The target was a Lactobacillus protein containing a surface layer protein A domain.

Target sequence: MRRKAKGLISLAAAMSVFAVFANLNEQKADAAFVSRQATCTWKSRANITTGWFTLHGKGYSYPNSGKVTSAWITSGSAMFNTIVNKKHWTYKTPRGMHLMGQATDKCAVGTQWAYVPISSDTRTVGVQF

Starting minibinder sequence: MKSFKFNEDDLDNAEFIKFMKEILKELAEKGYLKGLPEFMSVDGLDDEEIIKAFYYIVYFIRP

Structure prediction before any mutation:
């Protein structure tokens, strides 16, 4: 379920340890509370970064169970590129919960009155809890 | 708002070339082209040069 920045409210807890398959019984604050993230970048043919987004998640992760409690996306882009349609969602897996993030790098040049859309590329990343 | 489709097979369209030149001139006036090769100057470019300049910019910006 995508929520605008609501995940920021849940970030006060201090947690350590990620890697979905690690033993999480040693968490300090909320016992099983962990933070995980994944970053996607776009590059031009000139090998210049045109945009990026990072999927952030917090939740519980144990060897055979897991839950995402908050999620959000941060992003940035270079000139003529805009990161749009940012969304995240989850689904259950046999050993926990998978968090997905998706965004689109839209490339266009133009003025406030007219423009040339150049391309649009959508990418997805995932993080296991 | 007016939108021109970027179509590599129709880059010699006269209306599209005029629009590309307007975009290039605005970018140059705003200083956005300072870091690009000197051949990116818009003044005095003919239609073929405008198409090449726009294509060159796309090479740097299209993901």
């Amino acid at each position: 379920m995508r929520r605008k920045a609501k995940g920021l409210i849940s970030l006060a807890a201090a947690m350590s340890v990620f890697a979905v398959f690690a033993n999480l019984n040693e968490q300090k604050a909320d016992a099983a509370f962990v933070s995980r993230q994944a970053t996607c970048t776009w590059k031009s043919r000139a090998n210049i970064t045109t945009g990026w987004f990072t999927l952030h998640g917090k939740g519980y992760s144990y060897p055979n169970s897991g839950k995402v409690t908050s999620a959000w996306i941060t992003s940035g882009s270079a000139m003529f590129n805009t990161i749009v349609n940012k969304k995240h969602w989850t689904y259950k897996t046999p050993r926990g919960m998978h968090l997905m993030g998706q965004a689109t790098d839209k490339c266009a040049v133009g003025t406030q009155w007219a423009y040339v859309p150049i391309s649009s590329d959508t990418r997805t990343v995932g993080v296991q809890f | 708002m007016k939108s021109f489709k970027f179509n590599e097979d129709d880059l010699d369209n006269a209306e599209f070339i005029k629009f590309m030149k307007e975009i290039l001139k605005e970018l140059a006036e705003k200083g956005y082209l300072k870091g690009l090769p000197e051949f990116m100057s818009v003044d005095g470019l003919d239609d073929e040069e405008i198409i090449k300049a726009f294509y060159y910019i796309v090479y740097f910006i299209r993901p």

All structures and binding outcomes here were predicted by computation, and none was measured.

## Mutant 1: M1Q

Replacing the binder's first residue with glutamine, M1Q, was predicted to be neutral. Met1 lay in a loop against the target's Trp113, Ala114 and Tyr115, and Gln1 kept the same neighbours, suggesting that a polar side chain of similar length could serve there. Elsewhere, binder Tyr59 gained a backbone hydrogen bond with target Ala46, to no evident benefit. The starting design remained the reference, the design on which the next mutant was built and against which it was judged.

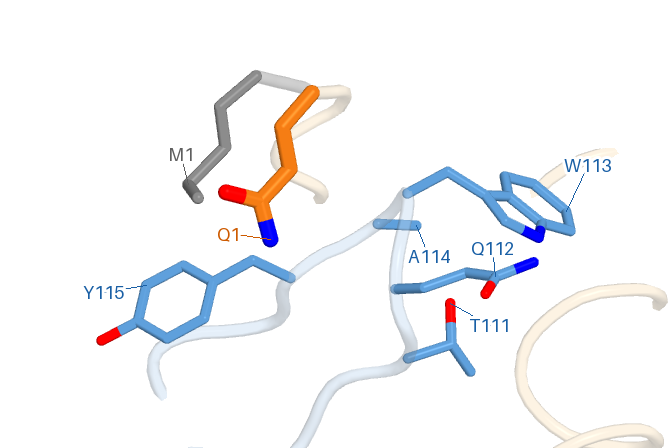
M1Q beside target Trp113, Ala114 and Tyr115, with the old side chain in gray, the new one in orange and target residues in blue. Throughout, dashed lines are the polar contacts of just the one model drawn; the description keeps to bonds found in a majority of the models.

## Mutant 2: I23F

With I23F, in the binder's first helix, the modelled interaction got much stronger. Ile23 had touched target Val109 and Gly110, whereas Phe23 kept Val109 and reached Phe80 in place of Gly110. Other binder residues also made new contacts: Phe4 with target Ala114 and Val116, and Phe19 with target Val109. The larger, flat ring probably bridged Phe80 and Val109 and helped the surrounding hydrophobic side chains settle together. This mutant became the reference.

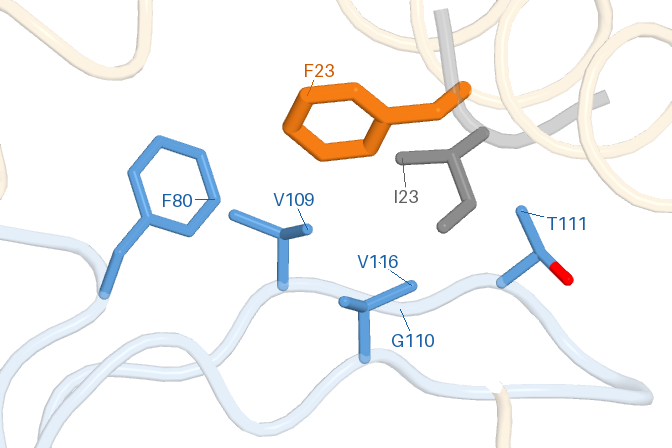
I23F with target Phe80, Val109, Gly110, Thr111 and Val116.

## Mutant 3: F23Y

Adding a hydroxyl to that ring through F23Y was predicted to be highly damaging. Tyr23 lay against target Val109, Gly110 and Thr111 and hydrogen bonded to the Gly110 backbone, but it no longer met Phe80. Binder Phe19 lost target Val109 and Thr111, and binder Phe4 lost target Ala114. Satisfying the hydroxyl may have drawn the ring out of position, at a cost in nonpolar contact that the hydrogen bond could not repay. Phe23 was kept.

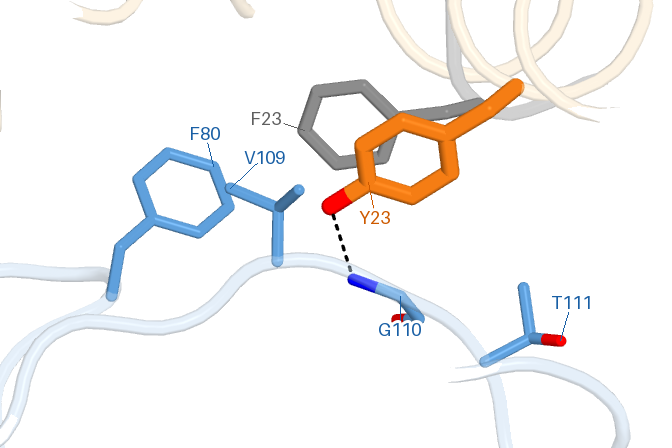
F23Y with target Phe80, Val109, Gly110 and Thr111.

## Mutant 4: I61Q

The substitution I61Q, at the end of the binder's second helix, made the modelled interaction much weaker. Ile61 had rested against target Phe80 and Cys107 while its backbone hydrogen bonded to Asn81. Gln61 preserved that bond and the Phe80 contact but lost Cys107. Nearby, binder Tyr59 parted from target Ala46, and binder Pro63 from target Asp105. A polar amide probably suited this hydrophobic spot poorly and unsettled the adjoining residues, and the reference kept Ile61.

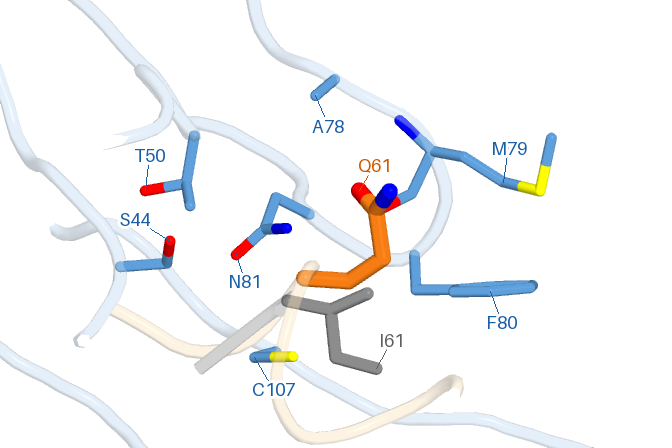
I61Q among target residues including Phe80, Asn81 and Cys107.

## Mutant 5: F23M

Methionine at binder position 23, F23M, was predicted to be strongly deleterious. Met23 held on to target Val109 but lacked the ring's contact with Phe80, and a new contact between binder Phe54 and target Ile118 did not compensate. Hydrophobic character alone seemed insufficient, perhaps because a flexible chain offers less ordered surface than a ring. The reference stayed as it was.

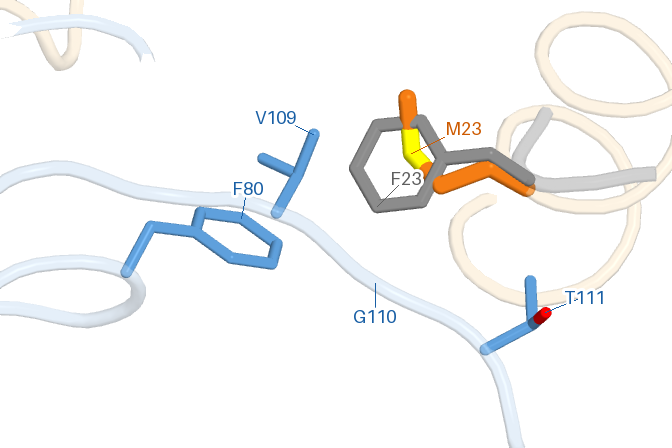
F23M near target Phe80, Val109, Gly110 and Thr111.

## Mutant 6: F23L

The modelled interaction got far weaker with F23L. Leu23 touched target Val109 and Gly110 and missed Phe80, just as the original isoleucine had. The contacts that had arrived with Phe23 also disappeared: binder Phe4 with target Ala114 and Val116, and binder Phe19 with target Val109. Binder Phe54 did gain target Ile118, but the pattern suggested that spanning Phe80 and Val109 mattered more. Phe23 was carried forward.

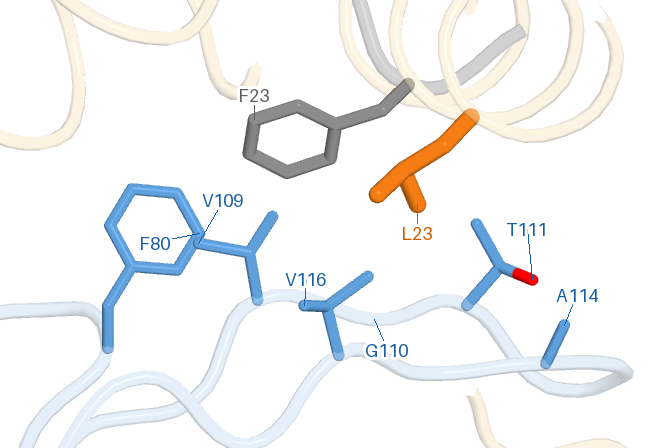
F23L with target Phe80, Val109, Gly110, Ala114 and Val116.

## Mutant 7: M1F

An aromatic residue at the binder's N-terminus, M1F, was predicted to be tolerated, with no clear gain. Phe1 retained methionine's contacts with target Trp113, Ala114 and Tyr115 and added Gln112. Chain ends are often mobile, which may be why the extra contact counted for little. Met1 stayed in the reference.

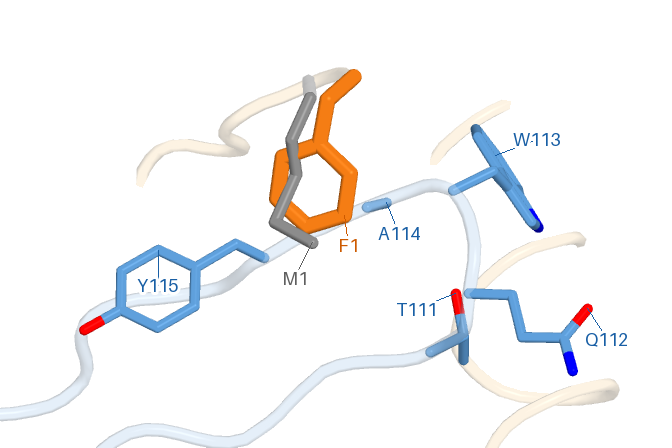
M1F alongside target Gln112, Trp113, Ala114 and Tyr115.

## Mutant 8: Y59A

Y59A removed a ring from the binder's second helix and left the modelled interaction about as strong as before. Tyr59 had leaned on the target loop residues Arg45 and Ala46. Ala59 instead used its backbone to hydrogen bond with target Ser44 and with the backbones of Arg45 and Ala46. Either the ring contributed little or these bonds offset its loss. The substitution was not adopted.

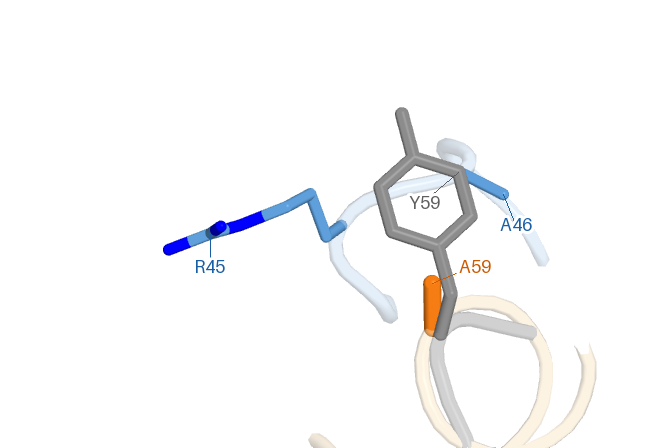
Y59A beside target Arg45 and Ala46.

## Mutant 9: E26N

The prediction for E26N, in the binder's first helix, was neutral. Glu26 had sat against target Thr111, which the shorter, uncharged Asn26 only grazed. Neither the negative charge nor the closeness of that contact appeared important, and the reference was unchanged.

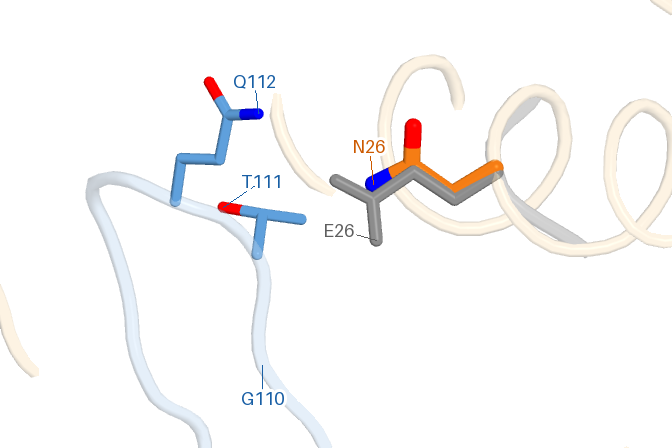
E26N near target Gly110, Thr111 and Gln112.

## Mutant 10: Y59W

Enlarging the binder's residue 59 with Y59W was predicted to be tolerated but not advantageous. Trp59 covered target Arg45 and Ala46 as tyrosine had, and added a hydrogen bond between its backbone and that of Ala46. Since alanine, tyrosine and tryptophan all fared alike, this target loop seemed to care little about side chain size here. Tyr59 was retained.

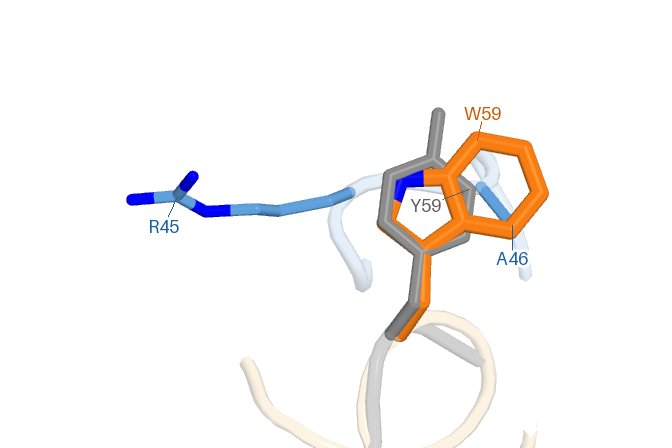
Y59W beside target Arg45 and Ala46.

## Mutant 11: E26H

E26H made no appreciable difference to the modelled interaction. The binder's His26 gave up glutamate's contact with target Thr111 and found no consistent partner in its place. Together with the asparagine result, this suggested that position 26 lay on the rim of the interface, where contact was dispensable. The reference kept Glu26.

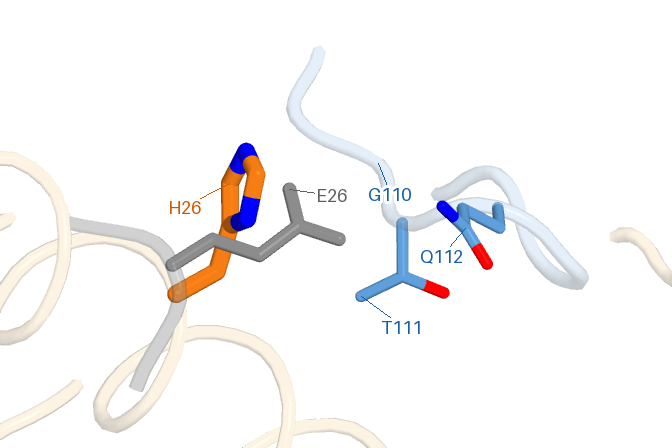
E26H near target Gly110, Thr111 and Gln112.

## Mutant 12: P63I

At the binder's C-terminus, P63I was predicted to be neutral. Pro63 had contacted target Trp42, Asp105 and Cys107. Ile63 exchanged Cys107 for Asp121, and its backbone hydrogen bonded to target Arg45 and Ser119. Binder Arg62 also came against target Arg45, forming a backbone hydrogen bond but bringing positive charges close together. The new bonds may have been balanced by that repulsion and by the loss of proline's rigidity. Pro63 stayed.

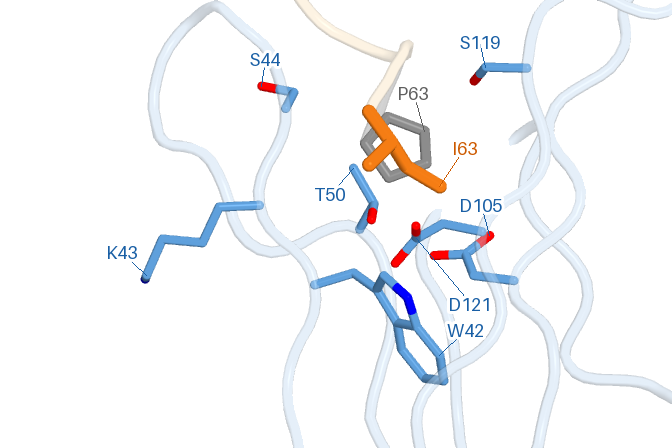
P63I among target residues including Trp42, Asp105, Ser119 and Asp121.

## Mutant 13: M1Q

M1Q, this time made in the binder carrying Phe23, was again predicted to be neutral. Gln1 stayed next to target Trp113 and Ala114 but lost methionine's contact with Tyr115. The lack of a penalty supported the view that the first side chain carried little of the interface. The substitution was not carried forward.

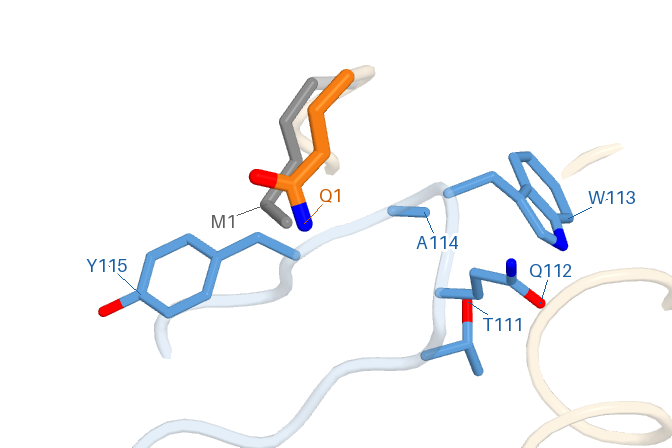
M1Q alongside target Trp113, Ala114 and Tyr115.

## Mutant 14: I61L

Swapping the binder's Ile61 for its isomer, I61L, was predicted to be severely damaging. Isoleucine had fitted against target Phe80 and Cys107, with a backbone hydrogen bond to Asn81, but the leucine mutant could not be placed reliably on the target, so there were no new contacts to explain the result. Leucine is similarly hydrophobic, but it branches farther from the backbone. With the glutamine result, this hinted that the site needed isoleucine's shape as well as its nonpolar surface. Ile61 remained.

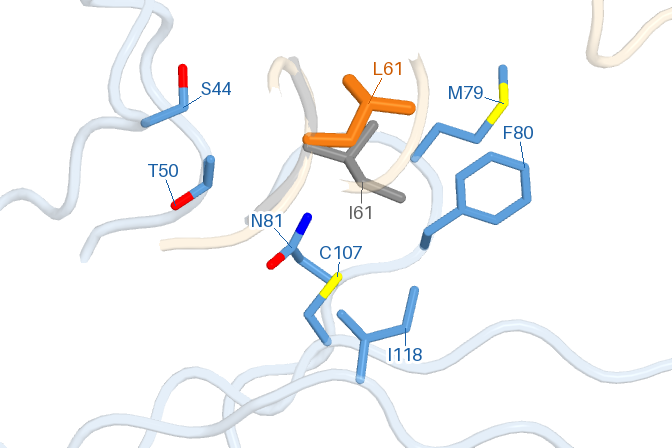
I61L with target residues including Phe80, Asn81, Cys107 and Ile118.

## Mutant 15: S3Q

S3Q, in the binder's N-terminal loop, was predicted to be beneficial. Ser3 had touched only target Tyr115, while the longer Gln3 extended to Pro117 as well. The flanking binder residues, Lys2 and Phe4, formed backbone hydrogen bonds with Tyr115 and probably held position 3 where a longer side chain could lie along this target strand. The gain plausibly came from that added surface, since no new hydrogen bond appeared. This mutant became the reference.

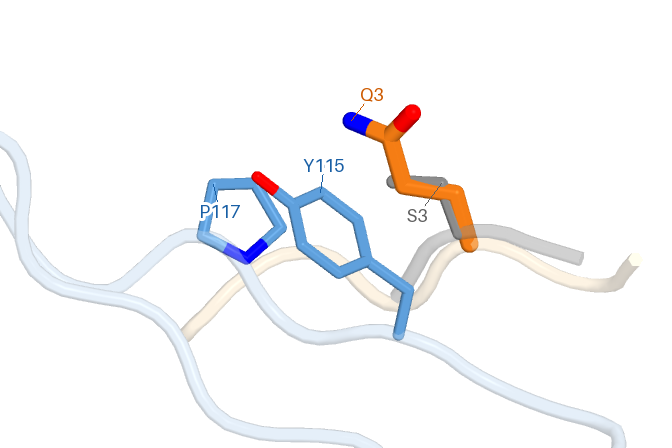
S3Q beside target Tyr115 and Pro117.

## Mutant 16: F60Y

The modelled interaction was essentially unchanged by F60Y, in the binder's second helix. Like Phe60, Tyr60 hydrogen bonded through its backbone to target Ser44 and touched Ala46, though it lost contact with Ile48. That contact seemed expendable, and this site accommodated a hydroxyl where position 23 had not. The reference kept Phe60.

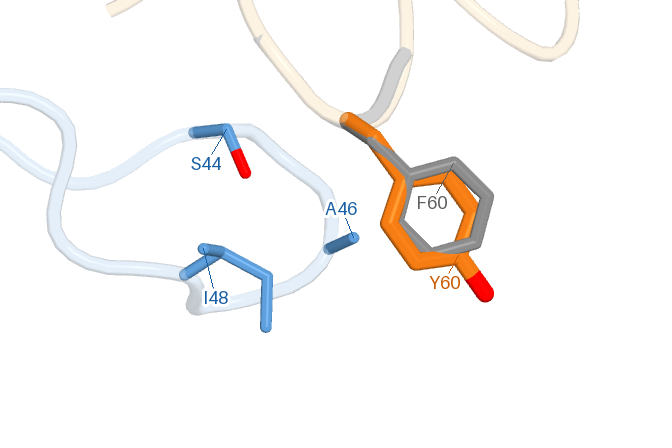
F60Y with target Ser44, Ala46 and Ile48.

## The final design and what the target favored

The best design overall carried I23F and S3Q. It was predicted to bind much better than the starting design, and its interface was modelled with confidence.

Final sequence: MKQFKFNEDDLDNAEFIKFMKEFLKELAEKGYLKGLPEFMSVDGLDDEEIIKAFYYIVYFIRP

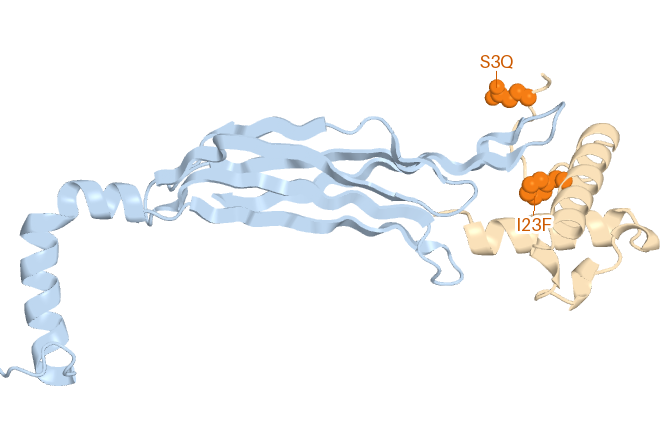
The whole final complex, with the target in pale blue, the binder in pale orange and the side chains introduced by I23F and S3Q as orange spheres.

Above all, the predictions favored closely fitting hydrophobic side chains around target Phe80, Cys107 and Val109. Binder position 23 did best with phenylalanine, the only residue tried there that reached both Phe80 and Val109. Position 61 did best with isoleucine, set against Phe80 and Cys107. The substitutions to avoid included conservative-looking ones: tyrosine, leucine, methionine or isoleucine at 23, and leucine or glutamine at 61.

The models also placed the binder along the target stretch from Trp113 to Ile118. Binder Lys2 and Phe4 supplied backbone hydrogen bonds, and binder Phe4, Phe6, Phe16 and Phe19 gathered around target Val116, although none of these was tested by substitution. At binder position 3, glutamine was favored over serine, apparently because it reached both Tyr115 and Pro117 of the target.

Binder positions 1, 26, 59, 60 and 63 accepted the substitutions tried without improving, even when extra hydrogen bonds formed. The predictions therefore favored a binder that kept Phe23 and Ile61 against the target's hydrophobic patch and Gln3 along its strand, with some freedom at those more permissive positions.